# Mutating a minibinder against a plant glucosidase

The starting design is a 64-residue minibinder that lays its second strand alongside a strand of its target, 4-hydroxy-7-methoxy-3-oxo-3,4-dihydro-2H-1,4-benzoxazin-2-yl glucoside beta-D-glucosidase. Its helix covers a neighboring, largely hydrophobic surface. All structures and binding effects here are computed, not measured.

Target sequence: MAAATGMIMLAALAILTPSARGLDRADFPPGFLFGVATSAYQIEGAYLEDGKGLSNWDVFTHTQPRRIKDGRNGDIADDHYHRYMEDVEIIHSLGVNSYRFSISWARILPRGQLGGVNSAGIAFYDRLITALLQKGIEPFVTLHHFDMPQELETRYGSWLGAGIREEFGYYADVCFKAFGDRVRFWTTFNEPNMFAKFAYMLGNYPPARCSPPFGTCNSGNSRREPYVAAHNMLLSHAAAVENYKKNYQATQGGSIGIVIAMKWYELLTNCTEDILAVRRALSFEVNWFLDPIFFGDYPREMCEMLSSNLPKFTSEEKRLLRKNNADFIGLNHYTSIYAKDCISSPCDLETYEGNALVQAVGERDGVTIGKPVRTASTY

Starting binder: MKILELKWKDPDGEDKKILVILFFNKEGNKKYSADEIIDKIAEFFKDYLSRKYGNPILEIKRLS

A model of the two together, with the target as the first chain:
Amino acid sequence: MAAATGMIMLAALAILTPSARGLDRADFPPGFLFGVATSAYQIEGAYLEDGKGLSNWDVFTHTQPRRIKDGRNGDIADDHYHRYMEDVEIIHSLGVNSYRFSISWARILPRGQLGGVNSAGIAFYDRLITALLQKGIEPFVTLHHFDMPQELETRYGSWLGAGIREEFGYYADVCFKAFGDRVRFWTTFNEPNMFAKFAYMLGNYPPARCSPPFGTCNSGNSRREPYVAAHNMLLSHAAAVENYKKNYQATQGGSIGIVIAMKWYELLTNCTEDILAVRRALSFEVNWFLDPIFFGDYPREMCEMLSSNLPKFTSEEKRLLRKNNADFIGLNHYTSIYAKDCISSPCDLETYEGNALVQAVGERDGVTIGKPVRTASTY
Amino acid sequence: MKILELKWKDPDGEDKKILVILFFNKEGNKKYSADEIIDKIAEFFKDYLSRKYGNPILEIKRLS
Repeated sequence: MAAATGMIMLAALAILTPSARGLDRADFPPGFLFGVATSAYQIEGAYLEDGKGLSNWDVFTHTQPRRIKDGRNGDIADDHYHRYMEDVEIIHSLGVNSYRFSISWARILPRGQLGGVNSAGIAFYDRLITALLQKGIEPFVTLHHFDMPQELETRYGSWLGAGIREEFGYYADVCFKAFGDRVRFWTTFNEPNMFAKFAYMLGNYPPARCSPPFGTCNSGNSRREPYVAAHNMLLSHAAAVENYKKNYQATQGGSIGIVIAMKWYELLTNCTEDILAVRRALSFEVNWFLDPIFFGDYPREMCEMLSSNLPKFTSEEKRLLRKNNADFIGLNHYTSIYAKDCISSPCDLETYEGNALVQAVGERDGVTIGKPVRTASTY
Repeated sequence: MKILELKWKDPDGEDKKILVILFFNKEGNKKYSADEIIDKIAEFFKDYLSRKYGNPILEIKRLS
């Protein structure tokens, strides 16, 4: 069996017994030890089959292959669309009792709301979810894992246009209605913080936007557009949570949350400036999404440093966020890295941490701390 | 998968609760185990909520 490159072996050790149950035990399978995770684009293939529309990743990999390592695309991938029963058997053989995967938005809604629901796409995920449950594997289902119908990227500018919020809301509702009787764990967005930076600051993910000095894209504003995109994703998250809790949660009995990328930052040197740089890096990566979800507004530090580049929530939007935060926050942890201050020191600021005035450093005293973070070329 | 339960009282006295779920990739982290990272995350959230609410009534419970 060929190894599935999209399959991430995430280990979880369940240390609670059934007699020590709290709220978290009621929400998760008993004896849960391991889970695996994939994304639709990385594994499904069949990119034009059975009514699927082109996704932004389909178009990106075909028109800009030089941005991708080895020029690869997801046309076939692991062929999960046809081989899902084999893949379910592999997952089962690992001894896990949960499987985290994403739905392809373009497979469900090829043209977004305008063109109606693709029944063949619904049927695929119905078969996948049924097969998982028959093996005792709990589905953790992600609505957005970087991909969307290309038509929506073209029409709205991807996450830059406020109209995308209604399109995501409709898509989420279709999925809650179609699968919510069997799906007990929903994730609205996977790593929206990282996606916003790669897509709109560095230009490594579609729509591949950036500005000098961050890159040489045809268009974009690396100092503003990541924050516009995140603004729309946060409001879309809150609206989907509101809809789920109001119209589905009581009868379906599930939970809904969001998953944030989180590098662990450590100080490069033991000085005040680097201590503050660590806090700033976490603020611009993690609190960026946590503050709106918990408190209905961005971190004060981001408001001050980004100024007019950071969109403002209206009073109503702040209420929406606070009332509809989440049942859970997931944190994807891949690496640790040192942080160096760039307020009082000169730095290379055309990087992932650059708008926070932080430079990431991979080693201290000749010793590396973690692996480099992934890019579009490794996705 | 490591899980924290966070409970606190906001300034209006309203009880708040959320679960934090860590998805740890062993291959990427050369220095820290999942147990070490979740402990650092617990301290992150303790500091985070304290700065936002001053001295909130806060419980952090490690559920796995």

Every mutation is in the binder, and each mutant is built from and compared with the best design so far.

## I18T and K26P

Problem: Strand residue Ile18 rests against target Phe294, Ala326, Phe328 and Ile329, while loop residue Lys26 has no lasting partner. What do threonine and proline do here?

Solution: The mutant is predicted to bind better, and both mutations are kept. Thr18 retains Phe294, Pro26 grazes target Ala11, and binder Trp8 and Pro11 reach target Phe295. Proline may stiffen the loop, but neither mutation is tested alone.

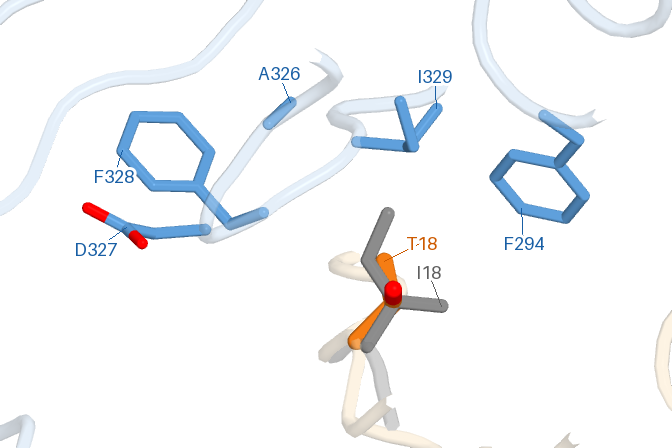
I18T near target Phe294, Ala326, Phe328 and Ile329, with the old side chain gray, the new one orange and target residues blue. The close-ups each come from a single predicted structure, whose polar contacts are dashed; the text follows the consensus of the predictions, so the two can differ.

## I41R and Y53H

Problem: In the helix, Ile41 touches target Met262 and Leu331, and Tyr53 touches Phe295. How do arginine and histidine compare?

Solution: The calculation disfavors them. Those contacts persist, and Arg41 adds hydrogen bonds to target His333 and the Met262 backbone. Burying a charge among hydrophobic groups may cost more than these bonds repay.

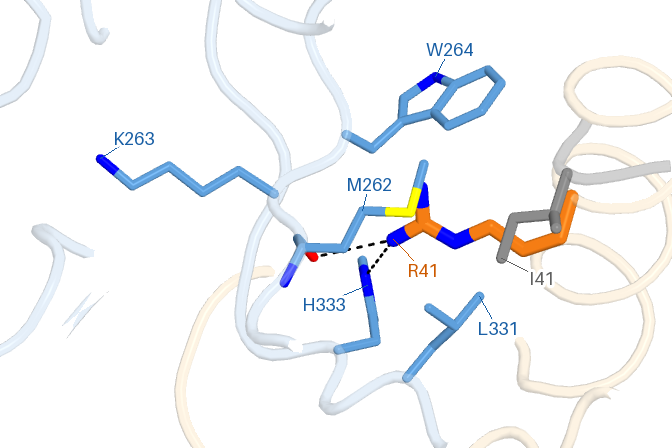
I41R beside target Met262, Trp264, Leu331 and His333.

## K30Y and Y53M

Problem: Loop residue Lys30 has no consistent partner, and Tyr53 leans on target Phe295. What follows from changing both?

Solution: This mutant underperforms in silico. Tyr30 meets target His333 and Tyr334, and Met53 keeps Phe295. However, binder Asn25 loses its backbone bond to His333, so Tyr30 may be disturbing the strand pairing.

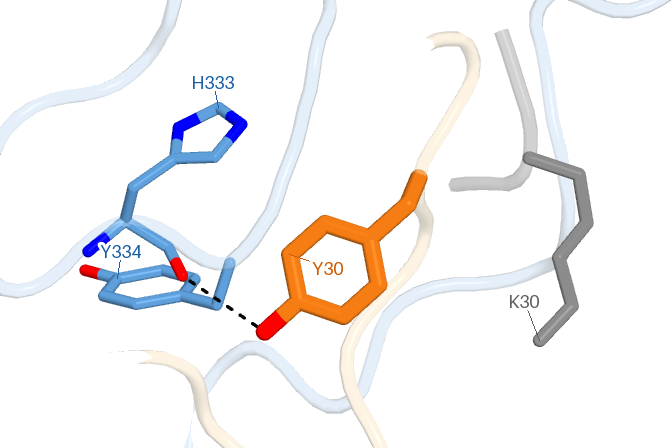
K30Y beside target His333 and Tyr334.

## N29D and I37L

Problem: Asn29 lies against target Thr335 and Gly370, and Ile37 against Trp264 and His333. Do similarly sized replacements matter?

Solution: Predicted binding is about unchanged, and neither is kept. Asp29 forms a backbone bond with target Ser336 and touches Ile369. Leu37 keeps both partners, suggesting that either hydrophobic shape fits.

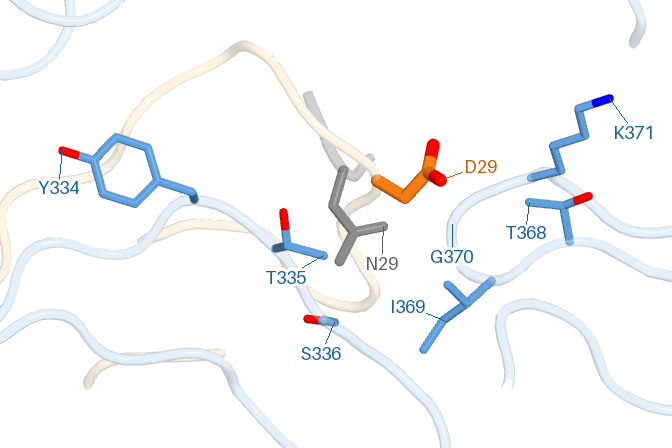
N29D near target Thr335, Ser336, Ile369 and Gly370.

## L22Q and Y32W

Problem: Leu22 brushes target Leu331 and His333, while Tyr32 hydrogen-bonds to Glu266. What happens with glutamine and tryptophan?

Solution: The mutant is predicted to bind far worse. Gln22 makes backbone bonds with Leu331 and His333. Trp32 touches target Trp264, Glu266, Ser336 and Ile369 but loses the hydrogen bond, and the binder repositions. The bulkier ring or the newly polar strand residue could be responsible.

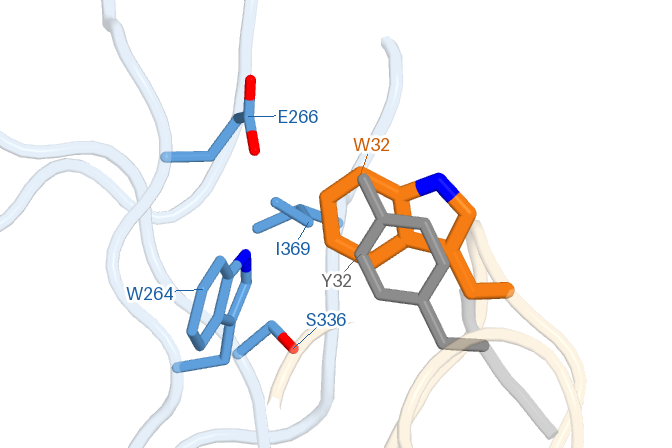
Y32W among target Trp264, Glu266, Ser336 and Ile369.

## F45Y and L49Y

Problem: Phe45 contacts target Leu290 and Phe294, and Leu49 contacts Phe294 and Phe295. Does this helix face suit two tyrosines?

Solution: The pair outperforms in silico and is carried forward. Tyr45 hydrogen-bonds to target Asn287 while keeping Leu290, and Tyr49 bonds to Asp291 while keeping Phe295. Tyrosine probably suits this border, offering a ring to hydrophobic neighbors and a hydroxyl to polar ones.

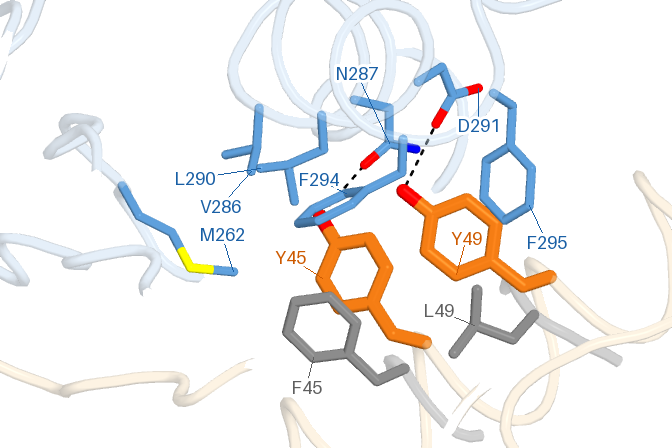
F45Y and L49Y facing target Asn287, Leu290, Asp291, Phe294 and Phe295.

## K17R and N29E

Problem: Lys17 skims target Asp327, and Asn29 now hydrogen-bonds to His333 and Ser336. What do longer side chains bring?

Solution: The calculation favors this mutant, making it the best design so far. Arg17 still only skims Asp327. Glu29 keeps both bonds, settles against His333 and adds a bond to the Ser336 backbone, while binder Lys31 gains a salt bridge with target Glu266. Glutamate's reach may help, though its effect is not isolated.

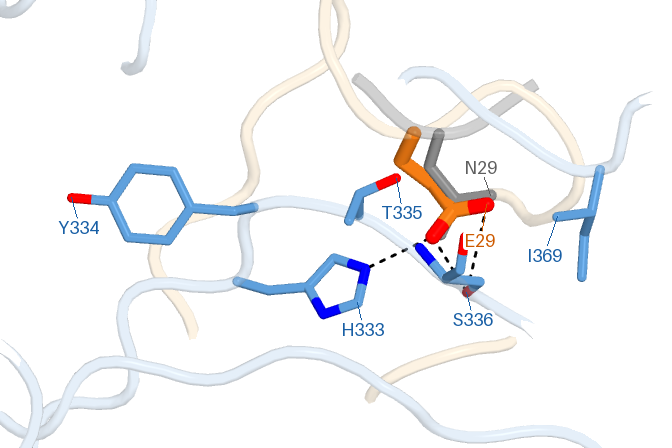
N29E beside target His333 and Ser336.

## K16R and L19F

Problem: Lys16 lightly touches target Asn325. Leu19 contacts Phe328 and pairs through its backbone with Asp327 and Ile329. Does extra bulk change anything?

Solution: The calculation finds little difference, so both mutations are dropped. Arg16 makes only glancing contacts, and Phe19 trades target Phe328 for Phe28. The backbone pairing survives, which may explain the tie.

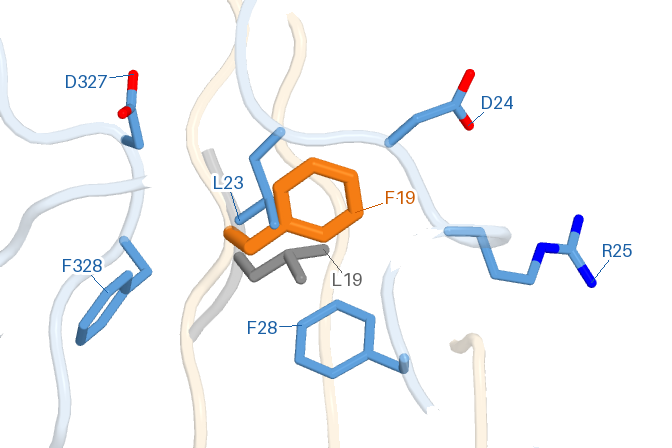
L19F near target Phe28, Asp327 and Phe328.

## M1F and P11R

Problem: Met1 touches target Phe32, and Pro11 touches Phe295 and Arg322. How do phenylalanine and arginine fare?

Solution: Binding is predicted to be worse. Both keep the same partners, so the contacts offer no clear explanation. Possibly Arg11 loosens the loop or is repelled by Arg322.

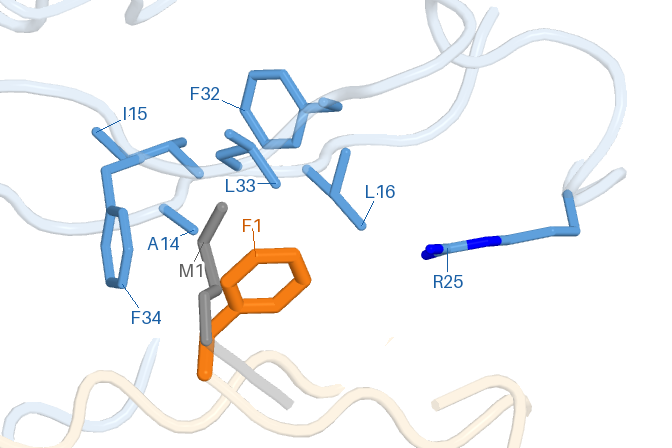
M1F beside target Phe32, Leu33 and Phe34.

## M1R and E27D

Problem: Met1 sits against target Phe32, and Glu27 just reaches Lys371. What if they become arginine and aspartate?

Solution: The mutant underperforms by a wide margin in silico. Arg1 stays on Phe32, the shorter Asp27 has no lasting partner, and binder Lys31 loses its salt bridge to target Glu266. These modest changes do not readily explain so large a drop.

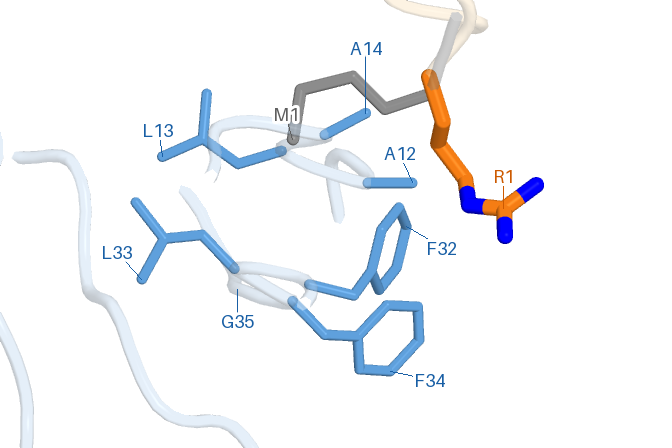
M1R near target Leu13, Phe32 and Phe34.

## W8V and L63I

Problem: Trp8 spans target Phe294, Phe295 and Asn325, whereas Leu63 has no regular partner. What is the effect of valine and isoleucine?

Solution: This combination is disfavored by the calculation. Ile63 picks up target Arg25, but Val8 only grazes Phe294. Valine is probably too small to cover the aromatic patch.

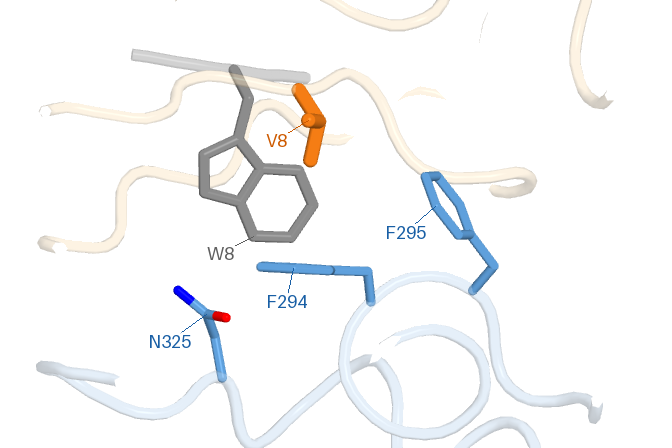
W8V opposite target Phe294, Phe295 and Asn325.

## F23V and Y48F

Problem: Phe23 nestles against target Arg100, Gly330, Leu331 and Asn332. Tyr48 touches Asn287 and hydrogen-bonds to Asp291. What does trimming both do?

Solution: The trimmed mutant is predicted to bind worse. Val23 keeps its backbone bonds, but its side chain reaches only Asn332. Phe48, lacking a hydroxyl, loses Asp291. Either loss could account for the result.

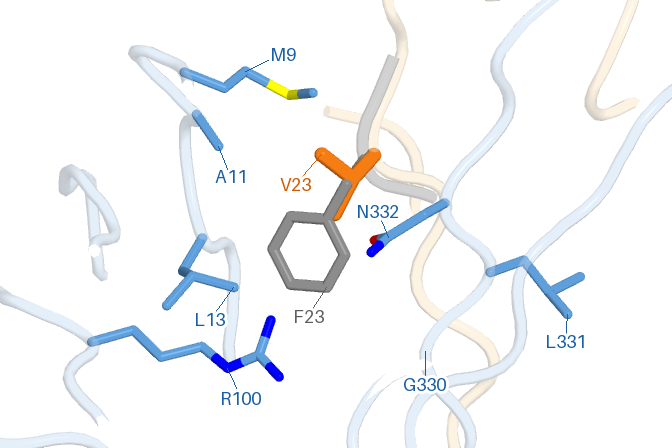
F23V near target Arg100, Gly330, Leu331 and Asn332.

## K31W and Y53L

Problem: Lys31 forms a salt bridge with target Glu266 and touches Ile369, but lies near the like-charged Arg364. Tyr53 contacts Phe295. How do tryptophan and leucine compare?

Solution: They underperform in silico. Trp31 meets target Thr335, Ser336 and Ile369, Leu53 loses Phe295, and the binder sits differently. Losing the Lys31 salt bridge may contribute, although binder Lys40 now pairs with Glu266.

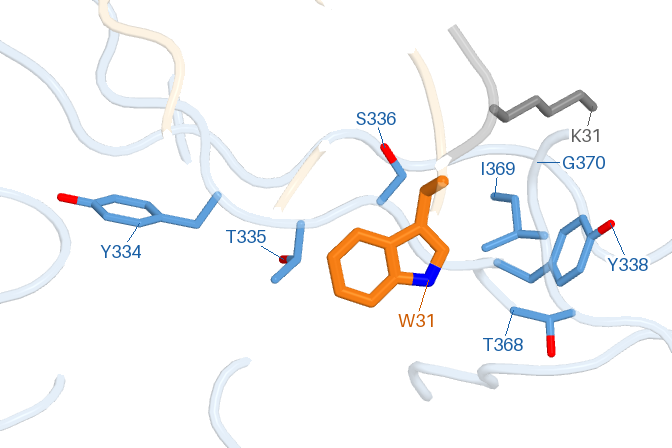
K31W near target Thr335, Ser336 and Ile369.

## The final design

The best design overall carries K17R, I18T, K26P, N29E, F45Y and L49Y. It is predicted to bind far better than the start, with a confidently modelled interface.

Final binder: MKILELKWKDPDGEDKRTLVILFFNPEGEKKYSADEIIDKIAEFYKDYYSRKYGNPILEIKRLS

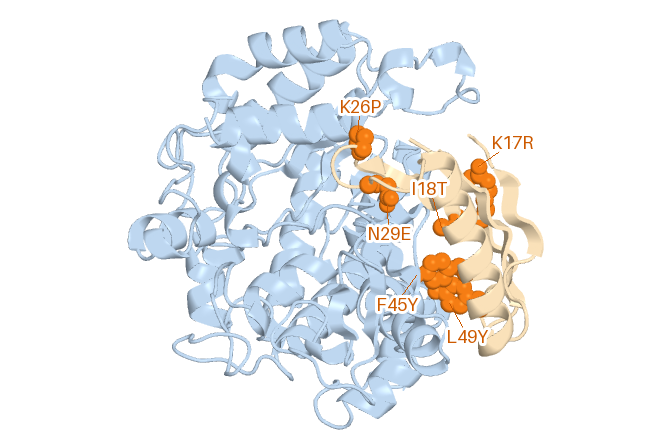
The final complex, with the target pale blue, the binder pale orange and side chains that differ from the start as orange spheres.

## What this target wants

Since mutations come in pairs, preferences at single positions are inferences. The predictions favor a binder strand, residues 19 to 25, paired with target Asp327 through His333, with a large ring at 23 reaching Arg100. They also favor binder Trp8 over target Phe294 and Phe295, and hydrophobic side chains at 37, 41 and 44 around target Trp264.

At the polar margins, favored designs use tyrosines at 45, 48 and 49 to bond with target Asn287 and Asp291. Binder Glu29 engages target His333 and Ser336, while binder Lys31 and Tyr32 engage target Glu266.

The calculations argue against charge at binder position 41, small side chains at 8 or 23, and tryptophan at 31 or 32. Every mutant replacing binder Met1 or Tyr53 is also disfavored, even when the original contact survives.